Student: Our target is a bacterial SnoaL-like domain-containing protein, and the binder is a nanobody, numbered sequentially along its chain.

Target: MTAKETILAFVEKINRHDLQGIVSLMTENHIFIDSGGNKVQGREKMLKAWQGYFQMMPDYHIQVEKIFRNQEEVVLLGTAKGTYATGGKLLKENQWEIPAAWRAKVKNGLVKEWQVYADNSVVVKIMEGNRN

Starting design: EVQLVESGGGLVQPGGSLRLSCAASGRIDVPLFMGWYRQAPGKGRELVAGIYTFVGGIGYADSVKGRFTISRDNAKNTLYLQMNSLRPEDTAVYYCAFKVLYDKYGKLTRYEYWGQGTLVTVSS

Predicted structure:
């Protein structure tokens, strides 16, 4: 599989919320970098991170609009959306949709690095408004 | 067992600065939120500043924006609060809190670890 094909498959697993599919496409020492620069490393930690995130955002979705590739690096431009679940419900006021970009690095047909570029201030405000 | 140990509180004059530290002992896998709360005498506990990991955001209470900075040391699993331009209304017990979705056994739960608190007194 090409780097582009690998990353599109990875996004498809994310959009299906397929935890095992996501992890199966990661290198053993996979590095995730969130939009604030916080890092999570390794398949086991990433499985827990994605599971927790899908609990908070049960309808999380990545819409890919443009793809750029140079060798083993892929950049996606698009939109991220979801709803912060409260009391097990997806309330309309907790819906969010933001522009986003992702930088991915592929090694041996697996995703080695996945970095998010987005302004998550809207999402944080929603989460803080549902605290207490 | 995870313990949060706060340090850096004390007595300071208005306009002064303090830096609070919160060190986590034990293993916390994939924290969701790391933050500082405070409780002034006769008041409820309020969020001062927080880092939302995996989401990738930082939140501040309006009363501290521009004066306080939350940060973490990725290598030491330590959370900091730099407090500048301190005012008498900042006087409170400051608590560190880590919130996770998984307990130490790997069960999906909302679990919160809290420090014991450190007193900050801003007075002339």
């Amino acid at each position: 599989m090409t780097a582009k094909e690998t990353i599109l498959a990875f996004v498809e697993k994310i959009n299906r919320h397929d935890l095992q599919g996501i992890v199966s496409l990661m290198t053993e020492n996979h590095i995730f970098i969130d939009s604030g620069g916080n890092k999570v490393q390794g398949r086991e930690k990433m499985l827990k991170a994605w599971q927790g995130y899908f609990q908070m955002m049960p309808d999380y979705h990545i819409q890919v609009e443009k793809i750029f590739r140079n060798q083993e690096e892929v950049v996606l431009l698009g939109t991220a959306k979801g709803t912060y679940a409260t009391g097990g419900k997806l309330l309309k006021e907790n819906q969010w949709e933001i522009p986003a970009a992702w930088r991915a690095k592929v090694k041996n047909g697996l995703v080695k690095e996945w970095q998010v570029y987005a302004d998550n201030s809207v999402v944080v405000k929603i989460m803080e408004g549902n605290r207490n | 067992e995870v313990q949060l140990v706060e340090s850096g509180g004390g007595l300071v004059q208005p306009g002064g600065s303090l830096r609070l530290s919160c060190a986590a002992s034990g293993r916390i896998d994939v924290p969701l939120f790391m933050g500082w709360y405070r409780q002034a005498p006769g008041k409820g506990r309020e969020l001062v500043a927080g880092i939302y990991t995996f989401v990738g955001g930082i939140g501040y209470a309006d009363s501290v924006k521009g004066r306080f900075t939350i940060s973490r040391d990725n290598a030491k699993n330590t959370l900091y609060l730099q407090m500048n331009s301190l005012r008498p209304e900042d006087t409170a017990v400051y608590y560190c809190a880590f919130k996770v979705l998984y307990d130490k056994y790997g069960k999906l739960t909302r679990y919160e670890y809290w420090g014991q608190g450190t007193l900050v007194t801003v007075s002339s």

How does the design sit?

Tutor: Every structure and outcome here is computed, not measured. The binder's CDR2 loop lies among target helices, strands and loops, with Phe54 against a largely hydrophobic patch. In CDR1, Asp29 forms a salt bridge with target Lys48, while CDR3 rests along the same helix. Each step mutates the binder and is compared with the parent, the best design so far.

Student: How would you classify arginine in place of Lys104?

Tutor: Neutral in predicted affinity, so the parent stays. Neither side chain makes a lasting target contact from this CDR3 position.

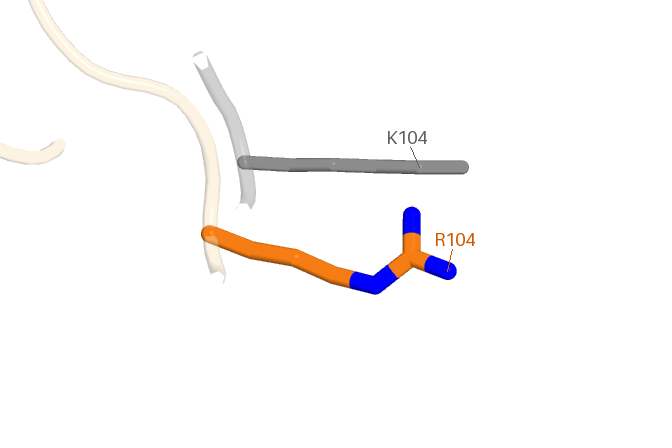
Arginine in place of Lys104, with the old side chain gray, the new one orange, and no target residue (blue in these close-ups) near enough to draw. The close-ups each come from a single predicted structure, whose polar contacts are dashed; the discussion ignores those that don't recur across predictions.

Student: How does the binder compare with tryptophan in place of Asp29 and leucine in place of both Phe54 and Val55?

Tutor: It is predicted to bind far worse, with no reliable pose. Tryptophan cannot keep the salt bridge, and CDR2 changes where it meets target Tyr53. We cannot single out one mutation.

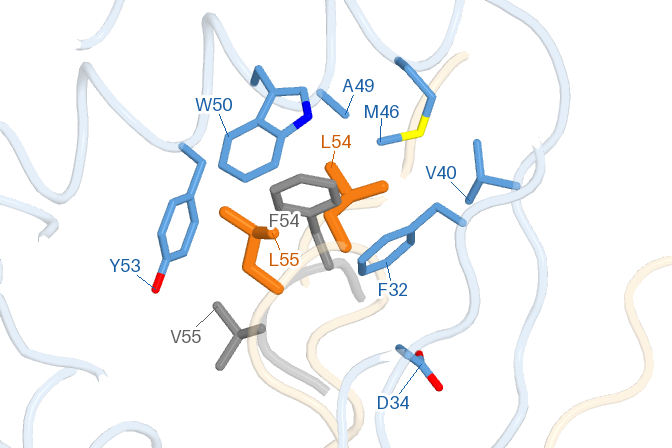
Leucines in place of Phe54 and Val55, near target Phe32, Trp50 and Tyr53.

Student: Should lysine in place of Tyr52 be avoided?

Tutor: Yes, predicted binding drops steeply and the pose becomes uncertain. This CDR2 tyrosine lies against target Val124, Met127 and Glu128 and hydrogen-bonds to that glutamate. Lysine offers a complementary charge, but probably cannot replace the ring's packing.

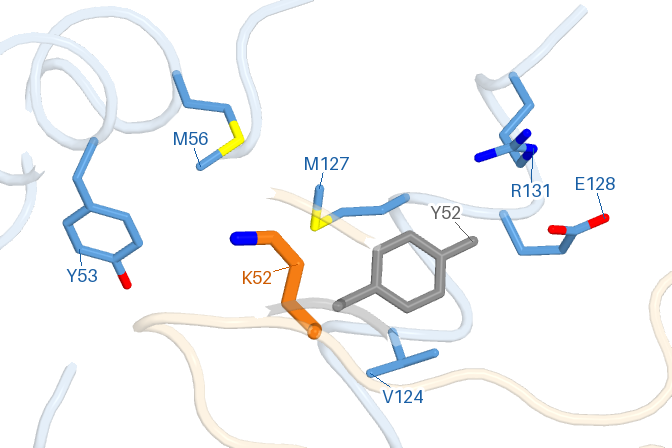
Lysine in place of Tyr52, near target Val124, Met127 and Glu128.

Student: Up, down or flat for serine in place of Gly56?

Tutor: Far down in the prediction, without a trustworthy pose. This CDR2 glycine makes a backbone hydrogen bond to target Ser35. The loop may need glycine's small size or unusual backbone freedom here.

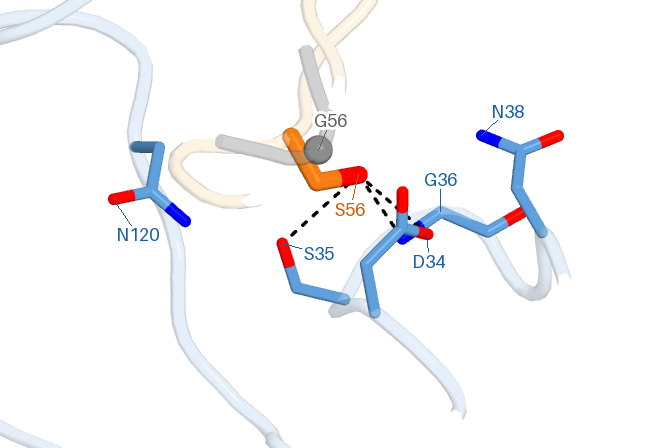
Serine in place of Gly56, near target Ser35, Gly36 and Asn120.

Student: Does it cost anything to put phenylalanine in place of Tyr52 and leucine in place of both Gly56 and Gly59?

Tutor: Yes, much predicted binding is lost, and the pose shifts. Phe52 keeps its packing but loses the hydrogen bond to target Glu128. Leu56 reaches target Asn120, Val123 and Met127, and Leu59 meets target Ser121 and Val124, but binder Val30, Thr53 and Val55 each lose a contact. New contacts need not make a better fit.

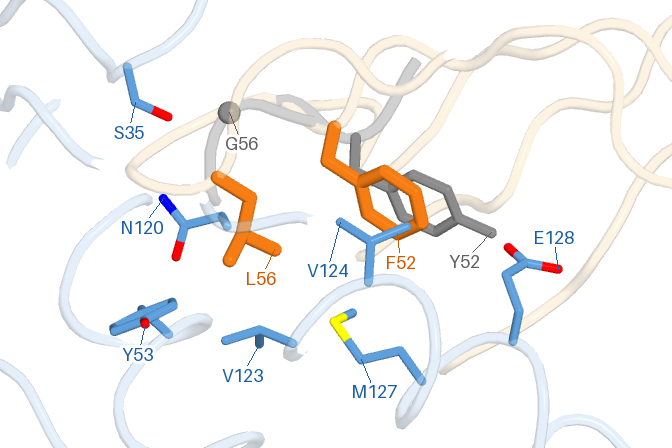
Phenylalanine in place of Tyr52 and leucine in place of Gly56, near target Asn120, Met127 and Glu128.

Student: Does methionine in place of Ile51 bind more or less avidly?

Tutor: Less avidly, by the prediction. Both residues only graze target Asn38, but the binder's framework Arg72 loses its hydrogen bond to that asparagine, suggesting an indirect effect.

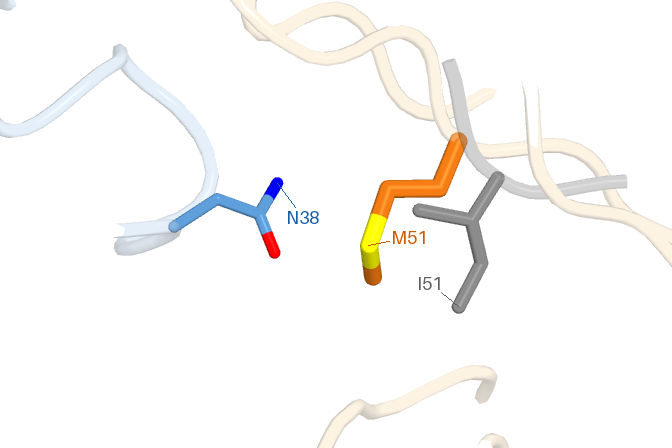
Methionine in place of Ile51, near target Asn38.

Student: How would you classify leucine in place of Phe54 alone?

Tutor: Neutral in predicted affinity, and not carried forward. Phenylalanine touches target Phe32, Met46, Ala49, Trp50 and Tyr53. Leucine keeps only the Ala49 packing and the backbone hydrogen bond to target Asp34, and binder Val55 loses target Tyr53. The contacts don't explain why this costs so little.

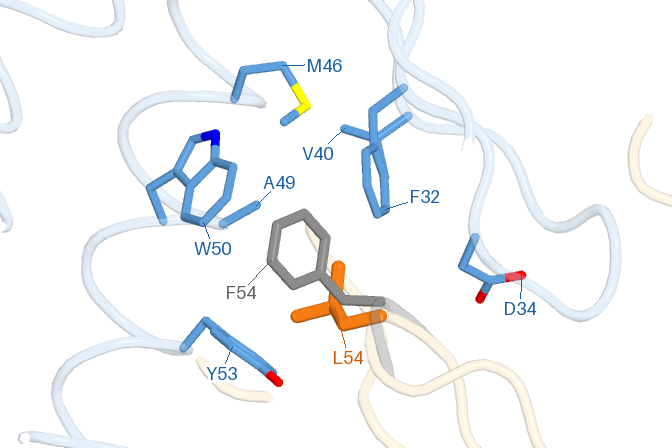
Leucine in place of Phe54, near target Phe32, Asp34 and Ala49.

Student: How do we fare with serine in place of both Thr53 and Gly56, plus tryptophan in place of Tyr102?

Tutor: Predicted binding is far worse, with no dependable pose. In the parent, Thr53 touches target Asn38, and CDR3's Tyr102 hydrogen-bonds to target Gln51 and the Lys48 backbone. Ser56 is very damaging alone, so we learn little about the other two.

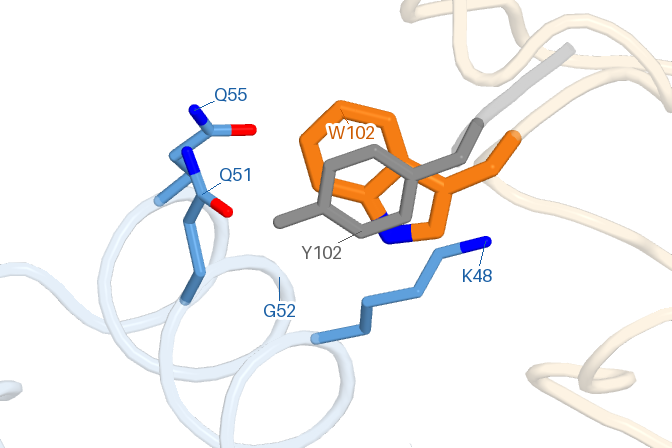
Tryptophan in place of Tyr102, near target Lys48, Gln51 and Gly52.

Student: Should we avoid tyrosine in place of Phe54?

Tutor: Yes, modelled binding falls sharply, and no convincing pose emerges. The added hydroxyl may be crowded, or buried without a partner, in the target's hydrophobic patch.

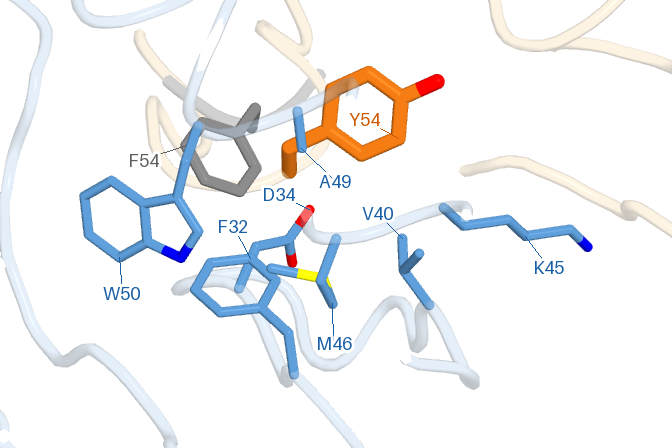
Tyrosine in place of Phe54, near target Phe32, Met46 and Trp50.

Student: Up, down or flat for isoleucine in place of Phe54?

Tutor: Far down, as computed, with the pose in doubt. Since leucine is tolerated, shape seems to matter: isoleucine branches right beside the backbone, which might disturb the hydrogen bond to target Asp34.

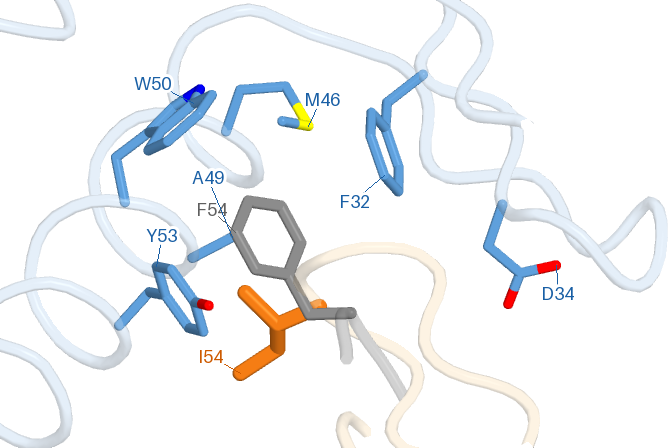
Isoleucine in place of Phe54, near target Asp34, Ala49 and Tyr53.

Student: Is there a cost to phenylalanine in place of Gly56, tryptophan in place of Gly57 and leucine in place of Tyr102?

Tutor: Yes, a large predicted loss, leaving no credible pose. Two rings may overcrowd the glycine stretch beside target Ser35 and Val124, while leucine cannot make Tyr102's side-chain hydrogen bonds. Their effects cannot be separated.

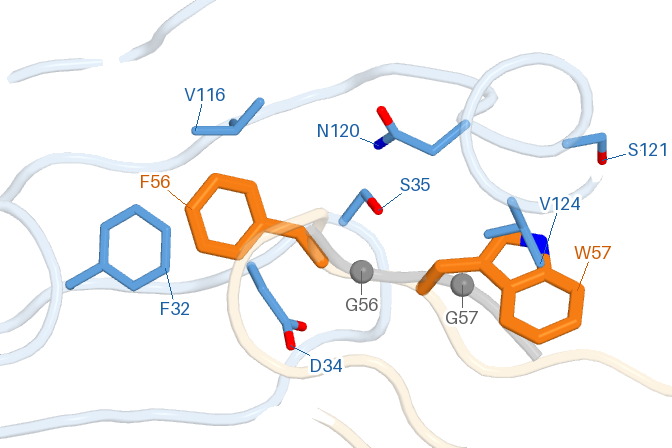
Phenylalanine in place of Gly56 and tryptophan in place of Gly57, near target Ser35, Asn120 and Val124.

Student: More or less avid with phenylalanine in place of Tyr102?

Tutor: About equally avid in the prediction, so the parent stays. Both hydrogen bonds go, and the ring lies against target Gln51 and Gly52. Binder Val30 also loses target Lys45. Those bonds appear dispensable, perhaps because water competes for them.

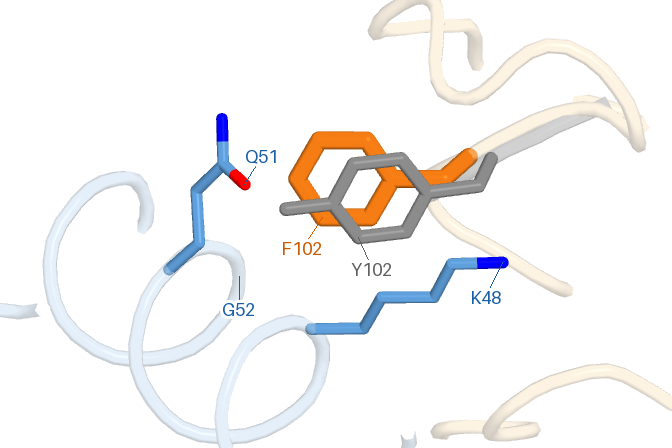
Phenylalanine in place of Tyr102, near target Lys48, Gln51 and Gly52.

Student: How would you classify leucine in place of Thr53?

Tutor: Predicted to enhance affinity, and this becomes the parent. Like threonine, leucine rests against target Asn38, while binder Val30 gains contact with target Lys48. The larger nonpolar side chain may fit more snugly.

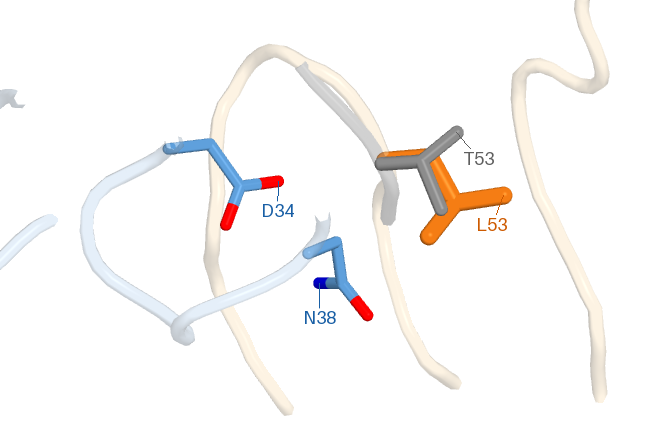
Leucine in place of Thr53, near target Asp34 and Asn38.

Student: How does that parent compare after adding tyrosine in place of Phe33, arginine in place of Lys104 and valine in place of Leu108?

Tutor: The variant is predicted to bind better, and all three carry forward. In CDR1, Tyr33 meets target Arg131, which Phe33 no longer steadily touches in the parent. In CDR3, Val108 contacts target Lys48 and Gln51, whereas leucine touches Gln55. Binder Leu32 loses target Met56. Arg104 makes no lasting contact and is neutral alone, which points toward the other two without isolating either.

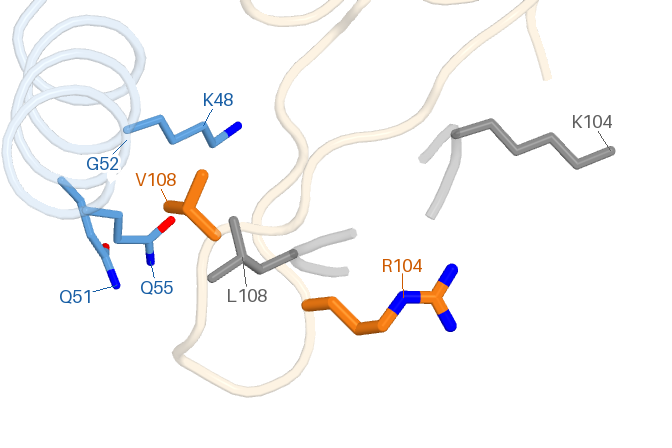
Valine in place of Leu108 and arginine in place of Lys104, with target Lys48, Gln51 and Gln55.

Student: Should histidine in place of Tyr52 be avoided?

Tutor: No, it boosts predicted binding and joins the parent. Histidine keeps the packing against target Val124, Met127 and Glu128, and the hydrogen bond to Glu128. The smaller polar ring may fit better, though the unchanged contacts don't explain the gain.

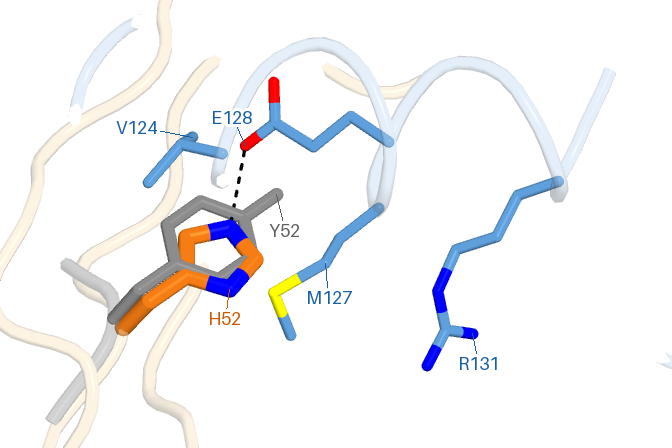
Histidine in place of Tyr52, near target Val124, Met127 and Glu128.

Student: Up, down or flat for arginine in place of Gly56?

Tutor: Far down in predicted binding, with no settled pose. A long, charged side chain probably fits poorly where the binder's backbone bonds to target Ser35.

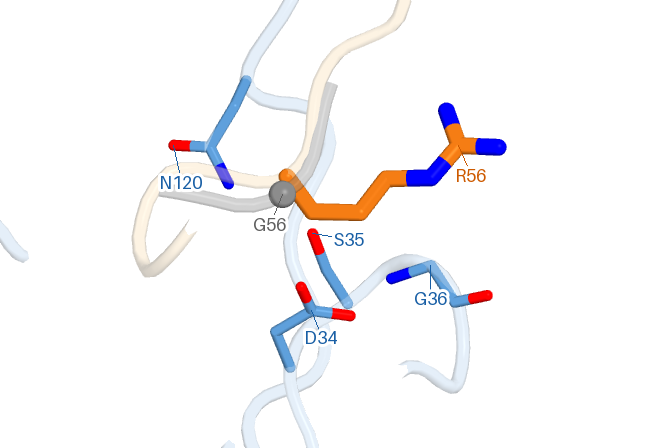
Arginine in place of Gly56, near target Asp34, Ser35 and Asn120.

Student: On this parent, does tyrosine in place of Phe54 cost anything?

Tutor: Yes, predicted binding again falls heavily and the pose is unreliable. The target's hydrophobic patch still seems unable to accommodate the hydroxyl.

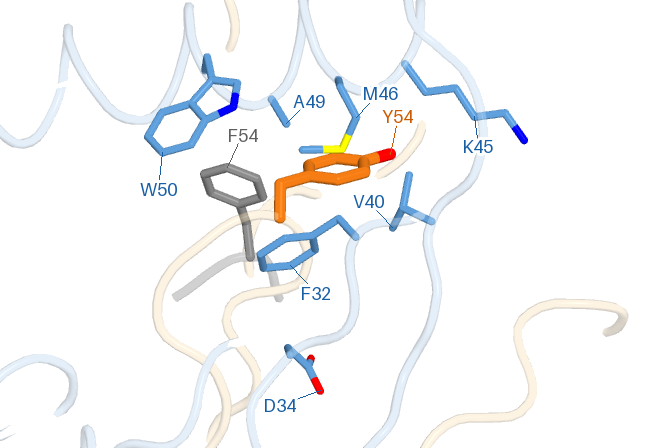
Tyrosine in place of Phe54, near target Phe32, Ala49 and Trp50.

Student: More or less avid with glutamine in place of Gly56?

Tutor: Far less avid, as modelled, and without a secure pose. Even an uncharged polar side chain fares badly beside target Ser35, consistent with the loop needing glycine.

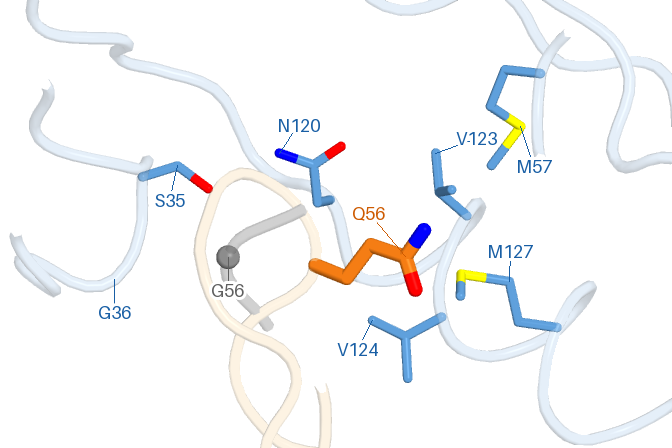
Glutamine in place of Gly56, laid onto the earlier design's pose, near target Ser35, Asn120 and Met127.

Student: Which design comes out best?

Tutor: The one carrying Tyr33, His52, Leu53, Arg104 and Val108. It is predicted to bind far better than the start, with a confidently modelled interface, although Tyr33's contact with target Arg131 does not persist.

Final design: EVQLVESGGGLVQPGGSLRLSCAASGRIDVPLYMGWYRQAPGKGRELVAGIHLFVGGIGYADSVKGRFTISRDNAKNTLYLQMNSLRPEDTAVYYCAFKVLYDRYGKVTRYEYWGQGTLVTVSS

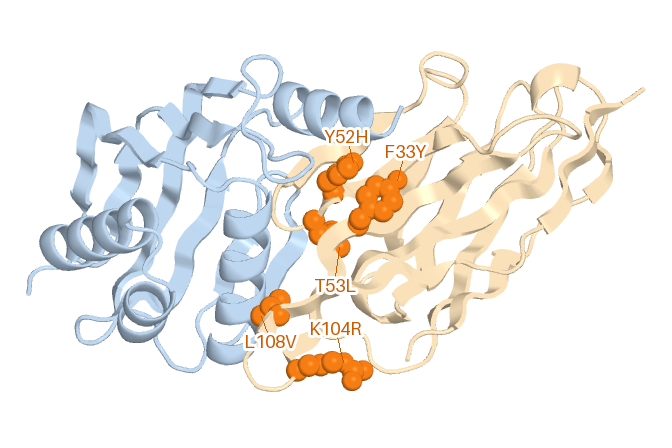
The final complex, target pale blue and binder pale orange, with side chains that differ from the start as orange spheres.

Student: So what does this target want from a binder?

Tutor: The predictions favor an interface centered on CDR2. Binder position 54 suits phenylalanine, or leucine, in the hydrophobic patch around target Ala49. Position 52 suits a ring that can hydrogen-bond to target Glu128, with histidine best among those tried. Leucine suits position 53, against target Asn38, and glycine suits 56, where the backbone bonds to target Ser35.

Binder Val55, Asp29, Val30 and Val108 supply further contacts, though their individual worth is untested. Position 102 accepts tyrosine or phenylalanine, and 104 lysine or arginine. The predictions argue against methionine at 51, lysine at 52, tyrosine or isoleucine at 54, and every replacement tried for Gly56.